# A helical minibinder against a Knr4/Smi1-like domain

The surface covered by the binder spans several short strands of its target, a Knr4/Smi1-like domain-containing protein from Flavobacteriaceae. It combines nonpolar side chains, an exposed strand edge and an acidic loop.

Target: MKEKYLVIKDNLEKIKRLDPNFEAFGSSRWNYRLDKISESELTLFEKKNEIDLPNEFREFISELGFGAGPVYGVNPHTLLSLEKWEIEDGDDEEDFEEFKPLYDGYVVIAEYGCGIESVIIVDGDNKGEVWHYVDYSLHKLNDSYCDWYLRWTENLIKILEHGEHIGLLSGRI

Starting binder, 75 residues: RTLPEAIIHAGERRDEDSVQAFLQAVVVFAPDLADAADEIRSILKSIAEGDYSEEVRERAQSVLASFERMYFENQ

In silico complex, binder last:
């Protein structure tokens, strides 16, 4: 895990050298910057929401930071916002069973545009899991938070070095 | 639900917001869509020729061209 953080940090520095003008779609929002979340901020968030953040996510955002990520990343000043999905009274719970991980509480970890997001579950039975949300559908990743982030940095380096992608560098599709 | 299934579901809805989400998801997740490439191409063609706004049809054609280059244009 600690070695993985060094690889991610090195990958981000390489990405900044390969894309100094932030031409990859969404990257100019945070310029590949991560803002560290202090221990006092983490403790306040956890106490206010009565949760313990997933250990890997907590350690990552404390040691490397939060902000830059796939496409638009997230706003580091609103990233520690606990969100919960709610079923409306009278709705059939079977119709929303696949959204159950979101009821327990989650944090948005990337914004892709058009309402597409990645989230990490921060409470309940699915705590620590990373999910994609696409137009009222959920997809669970097999990746941990750090593996998800590492894979993004590796894929972006490959795209920047070789230029093969659908619209990622141009941003104009 | 798998990632391709989630994306296909969005593309099969008839409202323009869901179709825009589909187009965006195809762009941002393109490297992960190999197993569903034929079905996604079919949906892209349907949107490009469908009863949608000009903005949506033009975007679908642009995404389709790029998607076909990635998965369907071999030497």
């Amino acid at each position: 895990m600690k070695e993985k953080y060094l690889v991610i940090k090195d990958n981000l520095e390489k990405i900044k050298r390969l894309d100094p003008n932030f031409e990859a779609f969404g990257s100019s929002r945070w310029n590949y910057r991560l803002d560290k979340i202090s221990e006092s901020e983490l403790t306040l968030f956890e106490k206010k929401n009565e949760i313990d953040l997933p250990n890997e996510f907590r350690e990552f955002i404390s040691e490397l930071g939060f902000g830059a990520g796939p496409v638009y990343g997230v706003n580091p000043h609103t990233l520690l916002s606990l969100e919960k999905w709610e079923i409306e009274d009278g709705d059939d719970e079977e119709d929303f069973e696949e959204f159950k991980p979101l009821y327990d509480g989650y944090v948005v970890i990337a914004e892709y545009g058009c309402g597409i997001e990645s989230v990490i579950i921060v409470d309940g039975d699915n705590k620590g899991e990373v999910w994609h949300y696409v137009d009222y559908s959920l997809h669970k990743l097999n990746d941990s938070y750090c593996d998800w982030y590492l894979r993004w940095t590796e894929n972006l380096i490959k795209i920047l070095e070789h230029g093969e992608h659908i619209g990622l560098l141009s941003g104009r599709i | 639900r798998t990632l391709p299934e989630a994306i296909i579901h969005a593309g099969e809805r008839r409202d323009e917001d869901s179709v825009q989400a589909f187009l965006q998801a195809v762009v941002v997740f393109a490297p992960d869509l190999a197993d569903a490439a034929d079905e996604i191409r079919s949906i892209l063609k349907s949107i490009a020729e469908g009863d949608y706004s000009e903005e949506v049809r033009e975007r679908a054609q642009s995404v389709l061209a790029s998607f076909e280059r990635m998965y369907f244009e071999n030497q």

The binder's second helix lay across target Y112, C114 and I116. Its N-terminus ran alongside target S137 and H139, its R13 and S18 held target D135, and its fourth helix rested against target I166 and I173.

All structures and outcomes here were model predictions, and experiments might show something different. Each trial made several swaps in the template, meaning the best design so far.

## The end of helix 2 and its neighbors

Trial 1, T2H+F29A, was predicted to be very harmful. The model could not place this binder reliably. Binder T2, near the N-terminus, had only grazed target H139, whereas F29 in helix 2 had nestled against target Y112, I116 and H132. Losing that ring seemed the likelier cause, although the swaps were not separated.

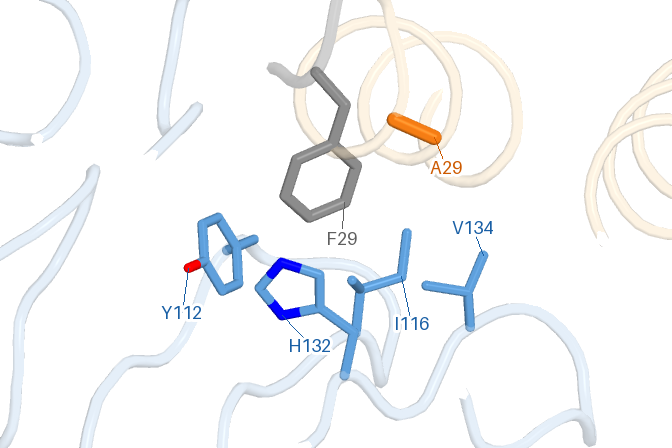
F29A beside target Y112, I116 and H132, with the old side chain gray, the new one orange and target residues blue. Throughout, dashed lines are the polar contacts of just the one model drawn; a bond that most other predictions lack is treated as absent in the text.

In trial 2, R1V+F29Y+S66M+M70F, predicted binding was sharply reduced, again without a dependable pose. Valine could not reproduce the side-chain hydrogen bond from binder R1 to target S137. Tyrosine added a hydroxyl at a largely nonpolar contact, and both helix 4 swaps put bulk where the binder had met target I166. Any of these could have contributed.

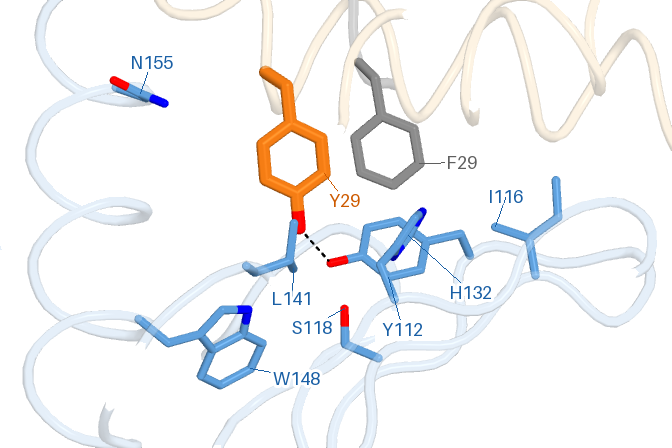
F29Y among target Y112, I116 and H132.

Trial 3, A30I+P31F+R59N+R69K, was computed to be favorable. In the loop after helix 2, P31 had made no lasting contact, but F31 lay against target N155, K158 and I159. An aromatic ring suits isoleucine and the hydrocarbon stem of lysine, so this plausibly drove the gain. It came despite binder positions 27, 30 and 66 leaving target I166, and position 59 in helix 4 leaving I173. Position 69 stayed clear of the target. All four swaps entered the template.

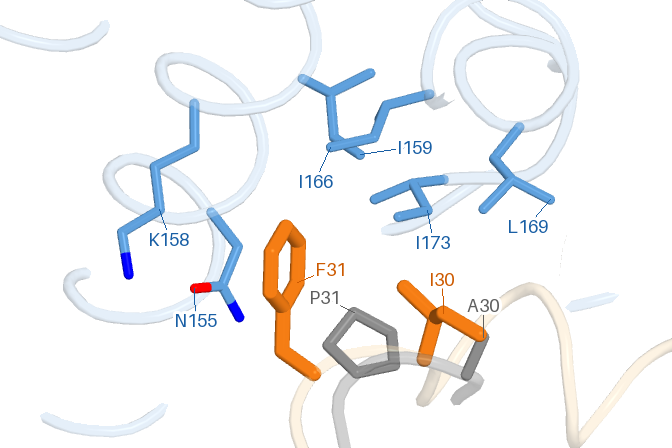
P31F and A30I near target N155, K158, I159 and I166.

## The strand edge and acidic loop

Trial 4, R1L+A6V+A21W+V27T, was predicted to impair binding severely. Leucine gave up R1's hydrogen bonds to target S137 and H139 and its salt bridge to E98, while V6 in helix 1 made only glancing contacts. In helix 2, T27 reached target L168, and W21 spread over C114, I116, V134 and D135, hydrogen-bonding to the C114 backbone. However, the pose shifted, and binder R13 lost its salt bridge to D135. The tryptophan may have gained its contacts by displacing others.

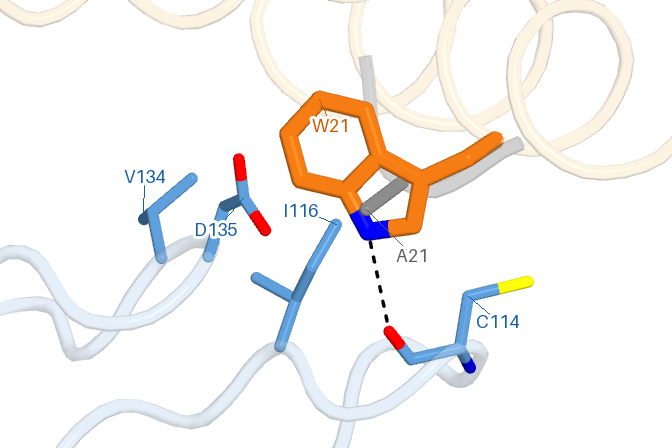
A21W against target C114, I116, V134 and D135.

Trial 5, L3A+A10V+I30V+D32E, was computed to be unfavorable. Shortening L3 in helix 1 lost its contact with target H132, and binder positions 1 and 3 both lost backbone hydrogen bonds to H139. V10 moved from target D135 to V134, V30 touched I166, and E32 kept the loop's salt bridge to R151 while adding a hydrogen bond to H132. Binder A6 and R13 also found new hydrogen bonds, but these gains apparently could not offset a loosened N-terminus.

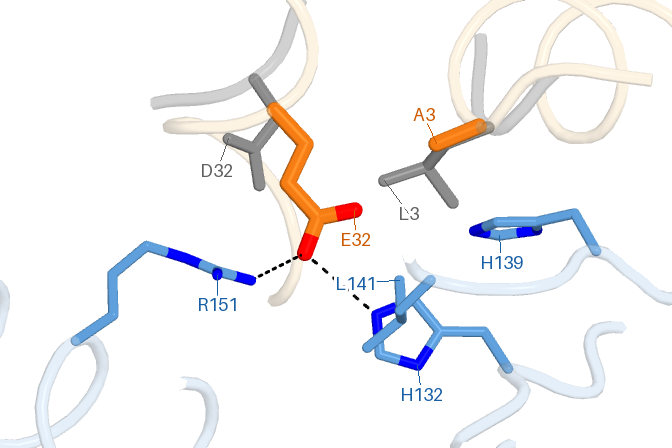
D32E and L3A near target H132, H139 and R151.

Predicted binding was greatly reduced in trial 6, S18K+I30V+D32N+K69G, which yielded no trustworthy placement. Binder S18 in helix 2 had hydrogen-bonded to target D135, and lysine was perhaps too long for that role. N32 removed the charge that paired with target R151. Positions 30 and 69 had held no stable contacts, though glycine could have destabilized helix 4.

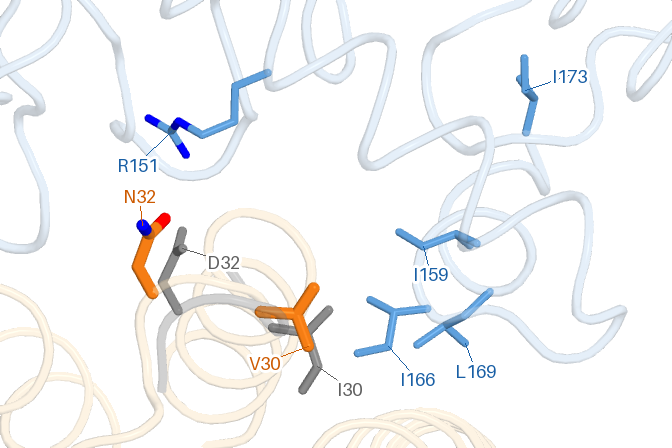
I30V and D32N with target R151, I159 and I166.

## Along helix 2

Trial 7, Q20R+A34R, was predicted to be helpful. Position 20 in helix 2 merely brushed target C114 both before and after, and loop position 34 stayed out of contact. These contacts did not explain the improvement. Both arginines were carried into the template.

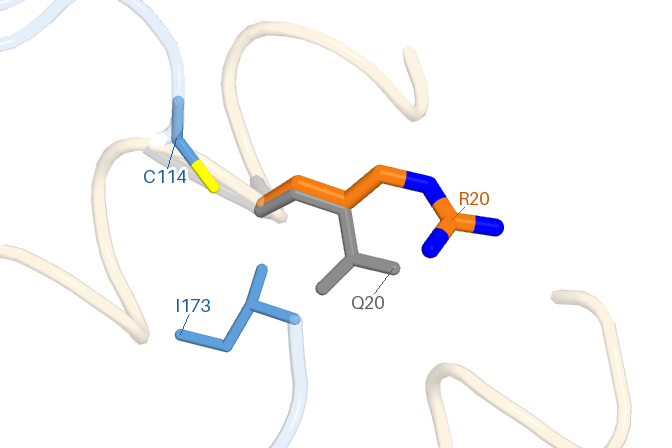
Q20R near target C114 and I173.

Trial 8, Q24K+A36S, was computed to be strongly unfavorable. Binder Q24, midway along helix 2, had hydrogen-bonded to the backbone of target Y112 while touching C114, I116 and I173. Lysine kept only the C114 and I116 contacts, suggesting that its charged tip was a poor substitute for the neutral amide. Loop position 36 remained away from the target, and new helix 4 contacts with target I173 and E164 did not compensate.

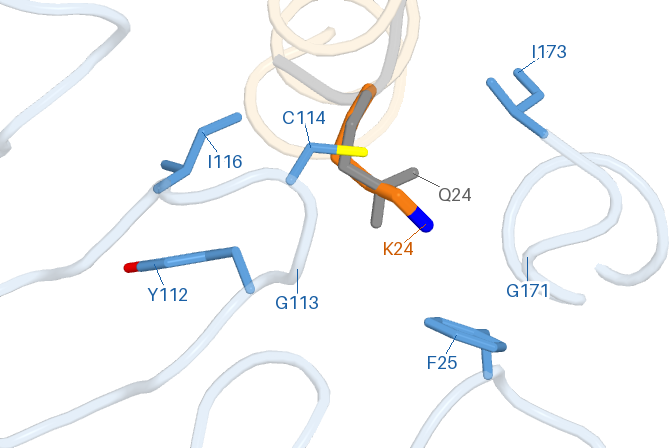
Q24K beside target Y112, C114, I116 and I173.

S18G+V27A, in trial 9, was predicted to impair binding. Both swaps trimmed helix 2: glycine lost the serine's hydrogen bond to target D135, and alanine scarcely reached L168, where valine had rested. Either loss could have mattered, as could glycine's tendency to weaken a helix.

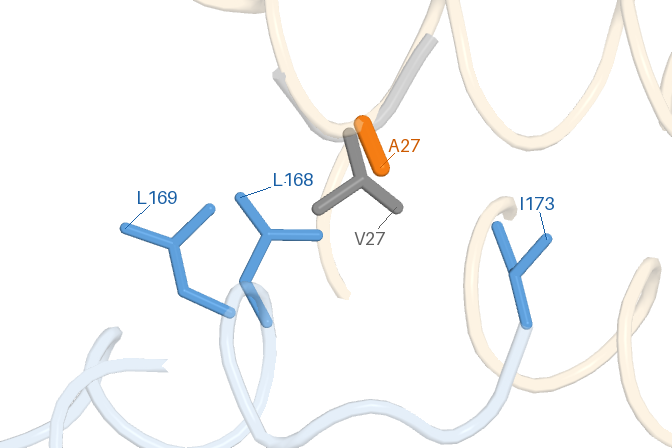
V27A near target L168 and I173.

Trial 10, R13N+S18T+A25D+F31Y, was predicted to be highly harmful, and the binder's position became uncertain. Asparagine could not keep the salt bridge from binder loop residue R13 to target D135, and threonine added a branch to that aspartate's other partner. D25 placed a charge near nonpolar target I116 and V134, while Y31 added a hydroxyl to the ring that had faced N155, K158 and I159. No single swap could be blamed.

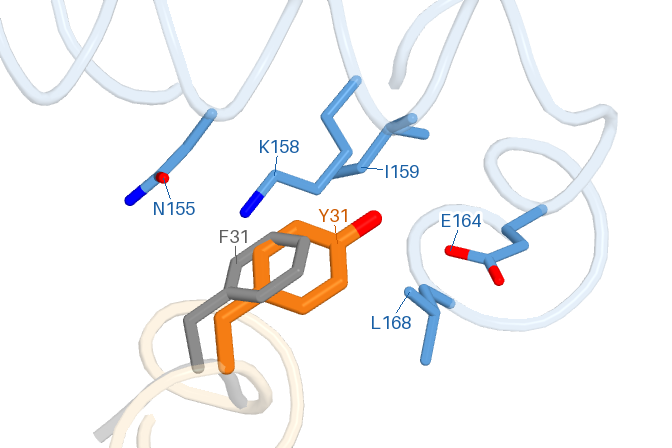
F31Y, with the variant laid onto the earlier design's pose, near target N155, K158 and I159.

With Q24K+I47V in trial 11, predicted binding was reduced. Position 47 in helix 3 stayed off the interface. K24 touched target Y112, C114, I116 and I173, but its hydrogen bond went to the backbone of I173 instead of Y112. Binder N59 and V63 also gained contact with I173, without rescuing the design.

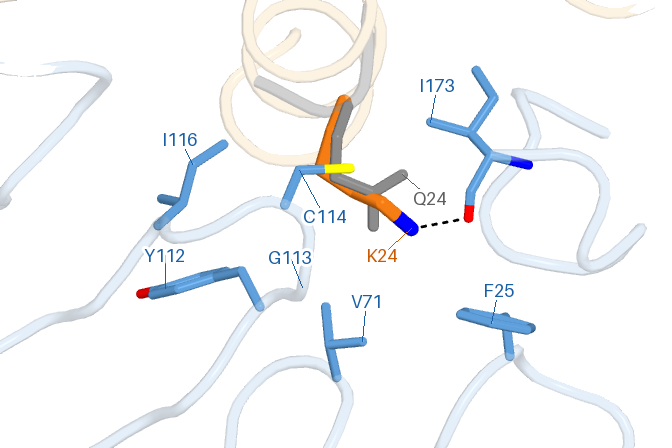
Q24K among target Y112, C114, I116 and I173.

Trial 12 combined Q24K+M70R and was predicted to impair binding substantially. Binder M70 in helix 4 had not been engaging the target, whereas R70 formed a salt bridge with target E164. K24 again exchanged the Y112 hydrogen bond for one to I173, a trade that the new ion pair seemingly could not repay.

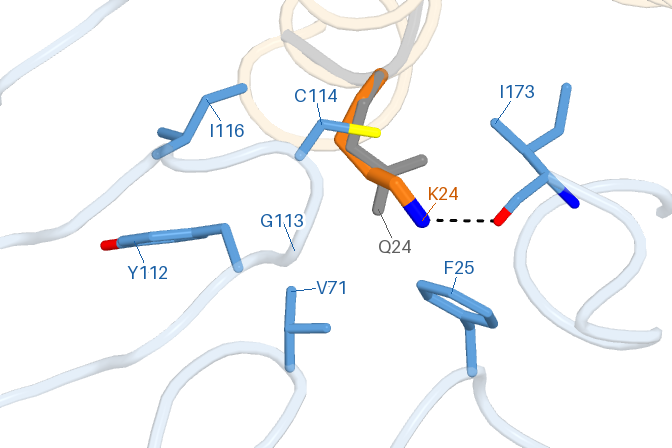
Q24K with target Y112, G113, C114 and I173.

For trial 13, A21I+Q24K, the computed effect was very unfavorable. K24 made the same exchange. I21 added contact with target I116, and binder F29 reached V134, but binder S18 lost its hydrogen bond to D135. As with tryptophan earlier, enlarging position 21 coincided with a broken bond to that aspartate, hinting at limited room. Q24K was never tested alone, but all four designs carrying it lost the Y112 hydrogen bond and fared worse.

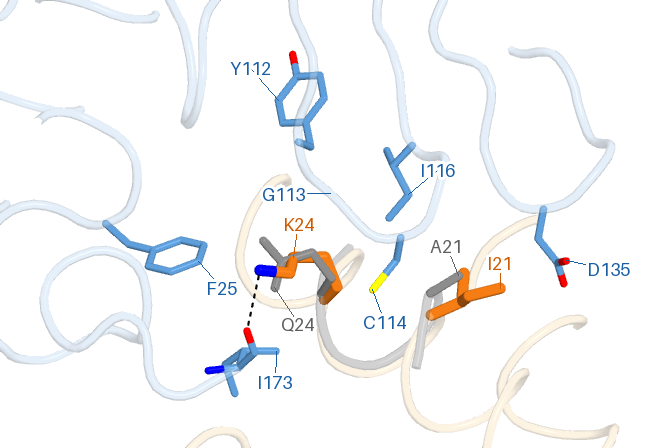
Q24K and A21I near target Y112, I116, D135 and I173.

## The nonpolar center and the N-terminus

Trial 14, V28A+F29L+D32N+N59I, greatly reduced predicted binding and left the pose unresolved. Binder V28 had sat against target V71 and Y112, next to F29's contacts with Y112, I116 and H132. Shrinking both probably hollowed out this nonpolar center. N32 also removed the charge facing target R151, while position 59 had only skimmed R172 and I173.

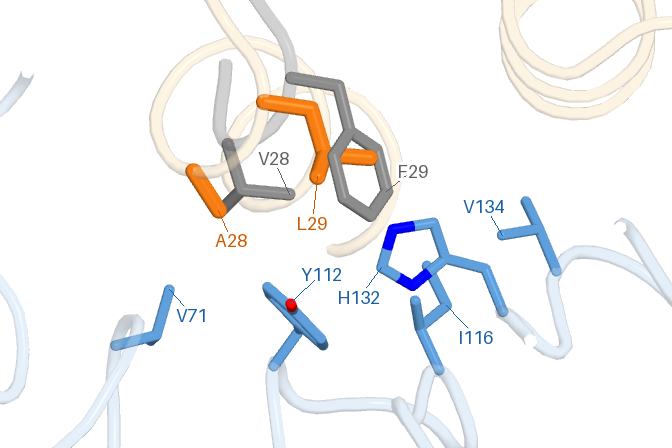
F29L and V28A beside target V71, Y112, I116 and H132.

Trial 15, R1K+L3K, was computed to be markedly unfavorable. K1 lost the hydrogen bonds to target S137 and H139 and only grazed N142. K3 lost leucine's fit against H132 and its backbone bond to H139, and binder A21 parted from target D135. Keeping a positive charge at position 1 was evidently insufficient in this pair.

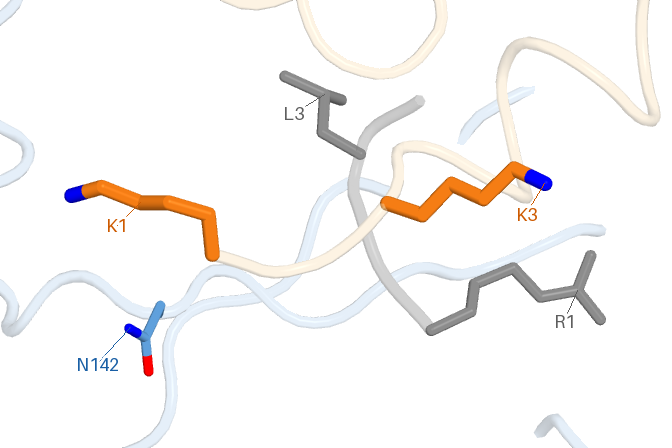
R1K and L3K, with the old binder laid onto the new pose, near target N142.

## What this surface wants

The best design came from trial 7 and carried Q20R+A30I+P31F+A34R+R59N+R69K. It had a confidently modelled interface and better predicted binding than the start.

Final binder: RTLPEAIIHAGERRDEDSVRAFLQAVVVFIFDLRDAADEIRSILKSIAEGDYSEEVRENAQSVLASFEKMYFENQ

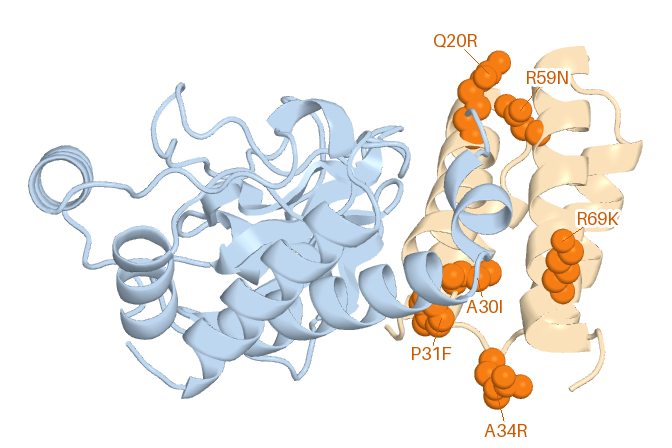
The final complex, with the target pale blue, the binder pale orange and side chains that differ from the start as orange spheres.

The predictions favored a nonpolar center, with binder V28 and F29 against target V71, Y112, I116 and H132. Beside it, they favored a phenyl ring at position 31 against target N155, K158 and I159, with binder V27, I30 and S66 around target L168.

The preferred polar anchors were binder Q24 for the target's Y112 backbone, R13 and a small hydroxyl at position 18 for D135, and an acid at position 32 for R151. Binder R1 and L3 held the strand edge at target S137 and H139.

Because swaps came in groups, these preferences remain inferences. The predictions argued against replacing F29, putting lysine at position 24, enlarging A21, or trading established hydrogen bonds for extra contacts elsewhere.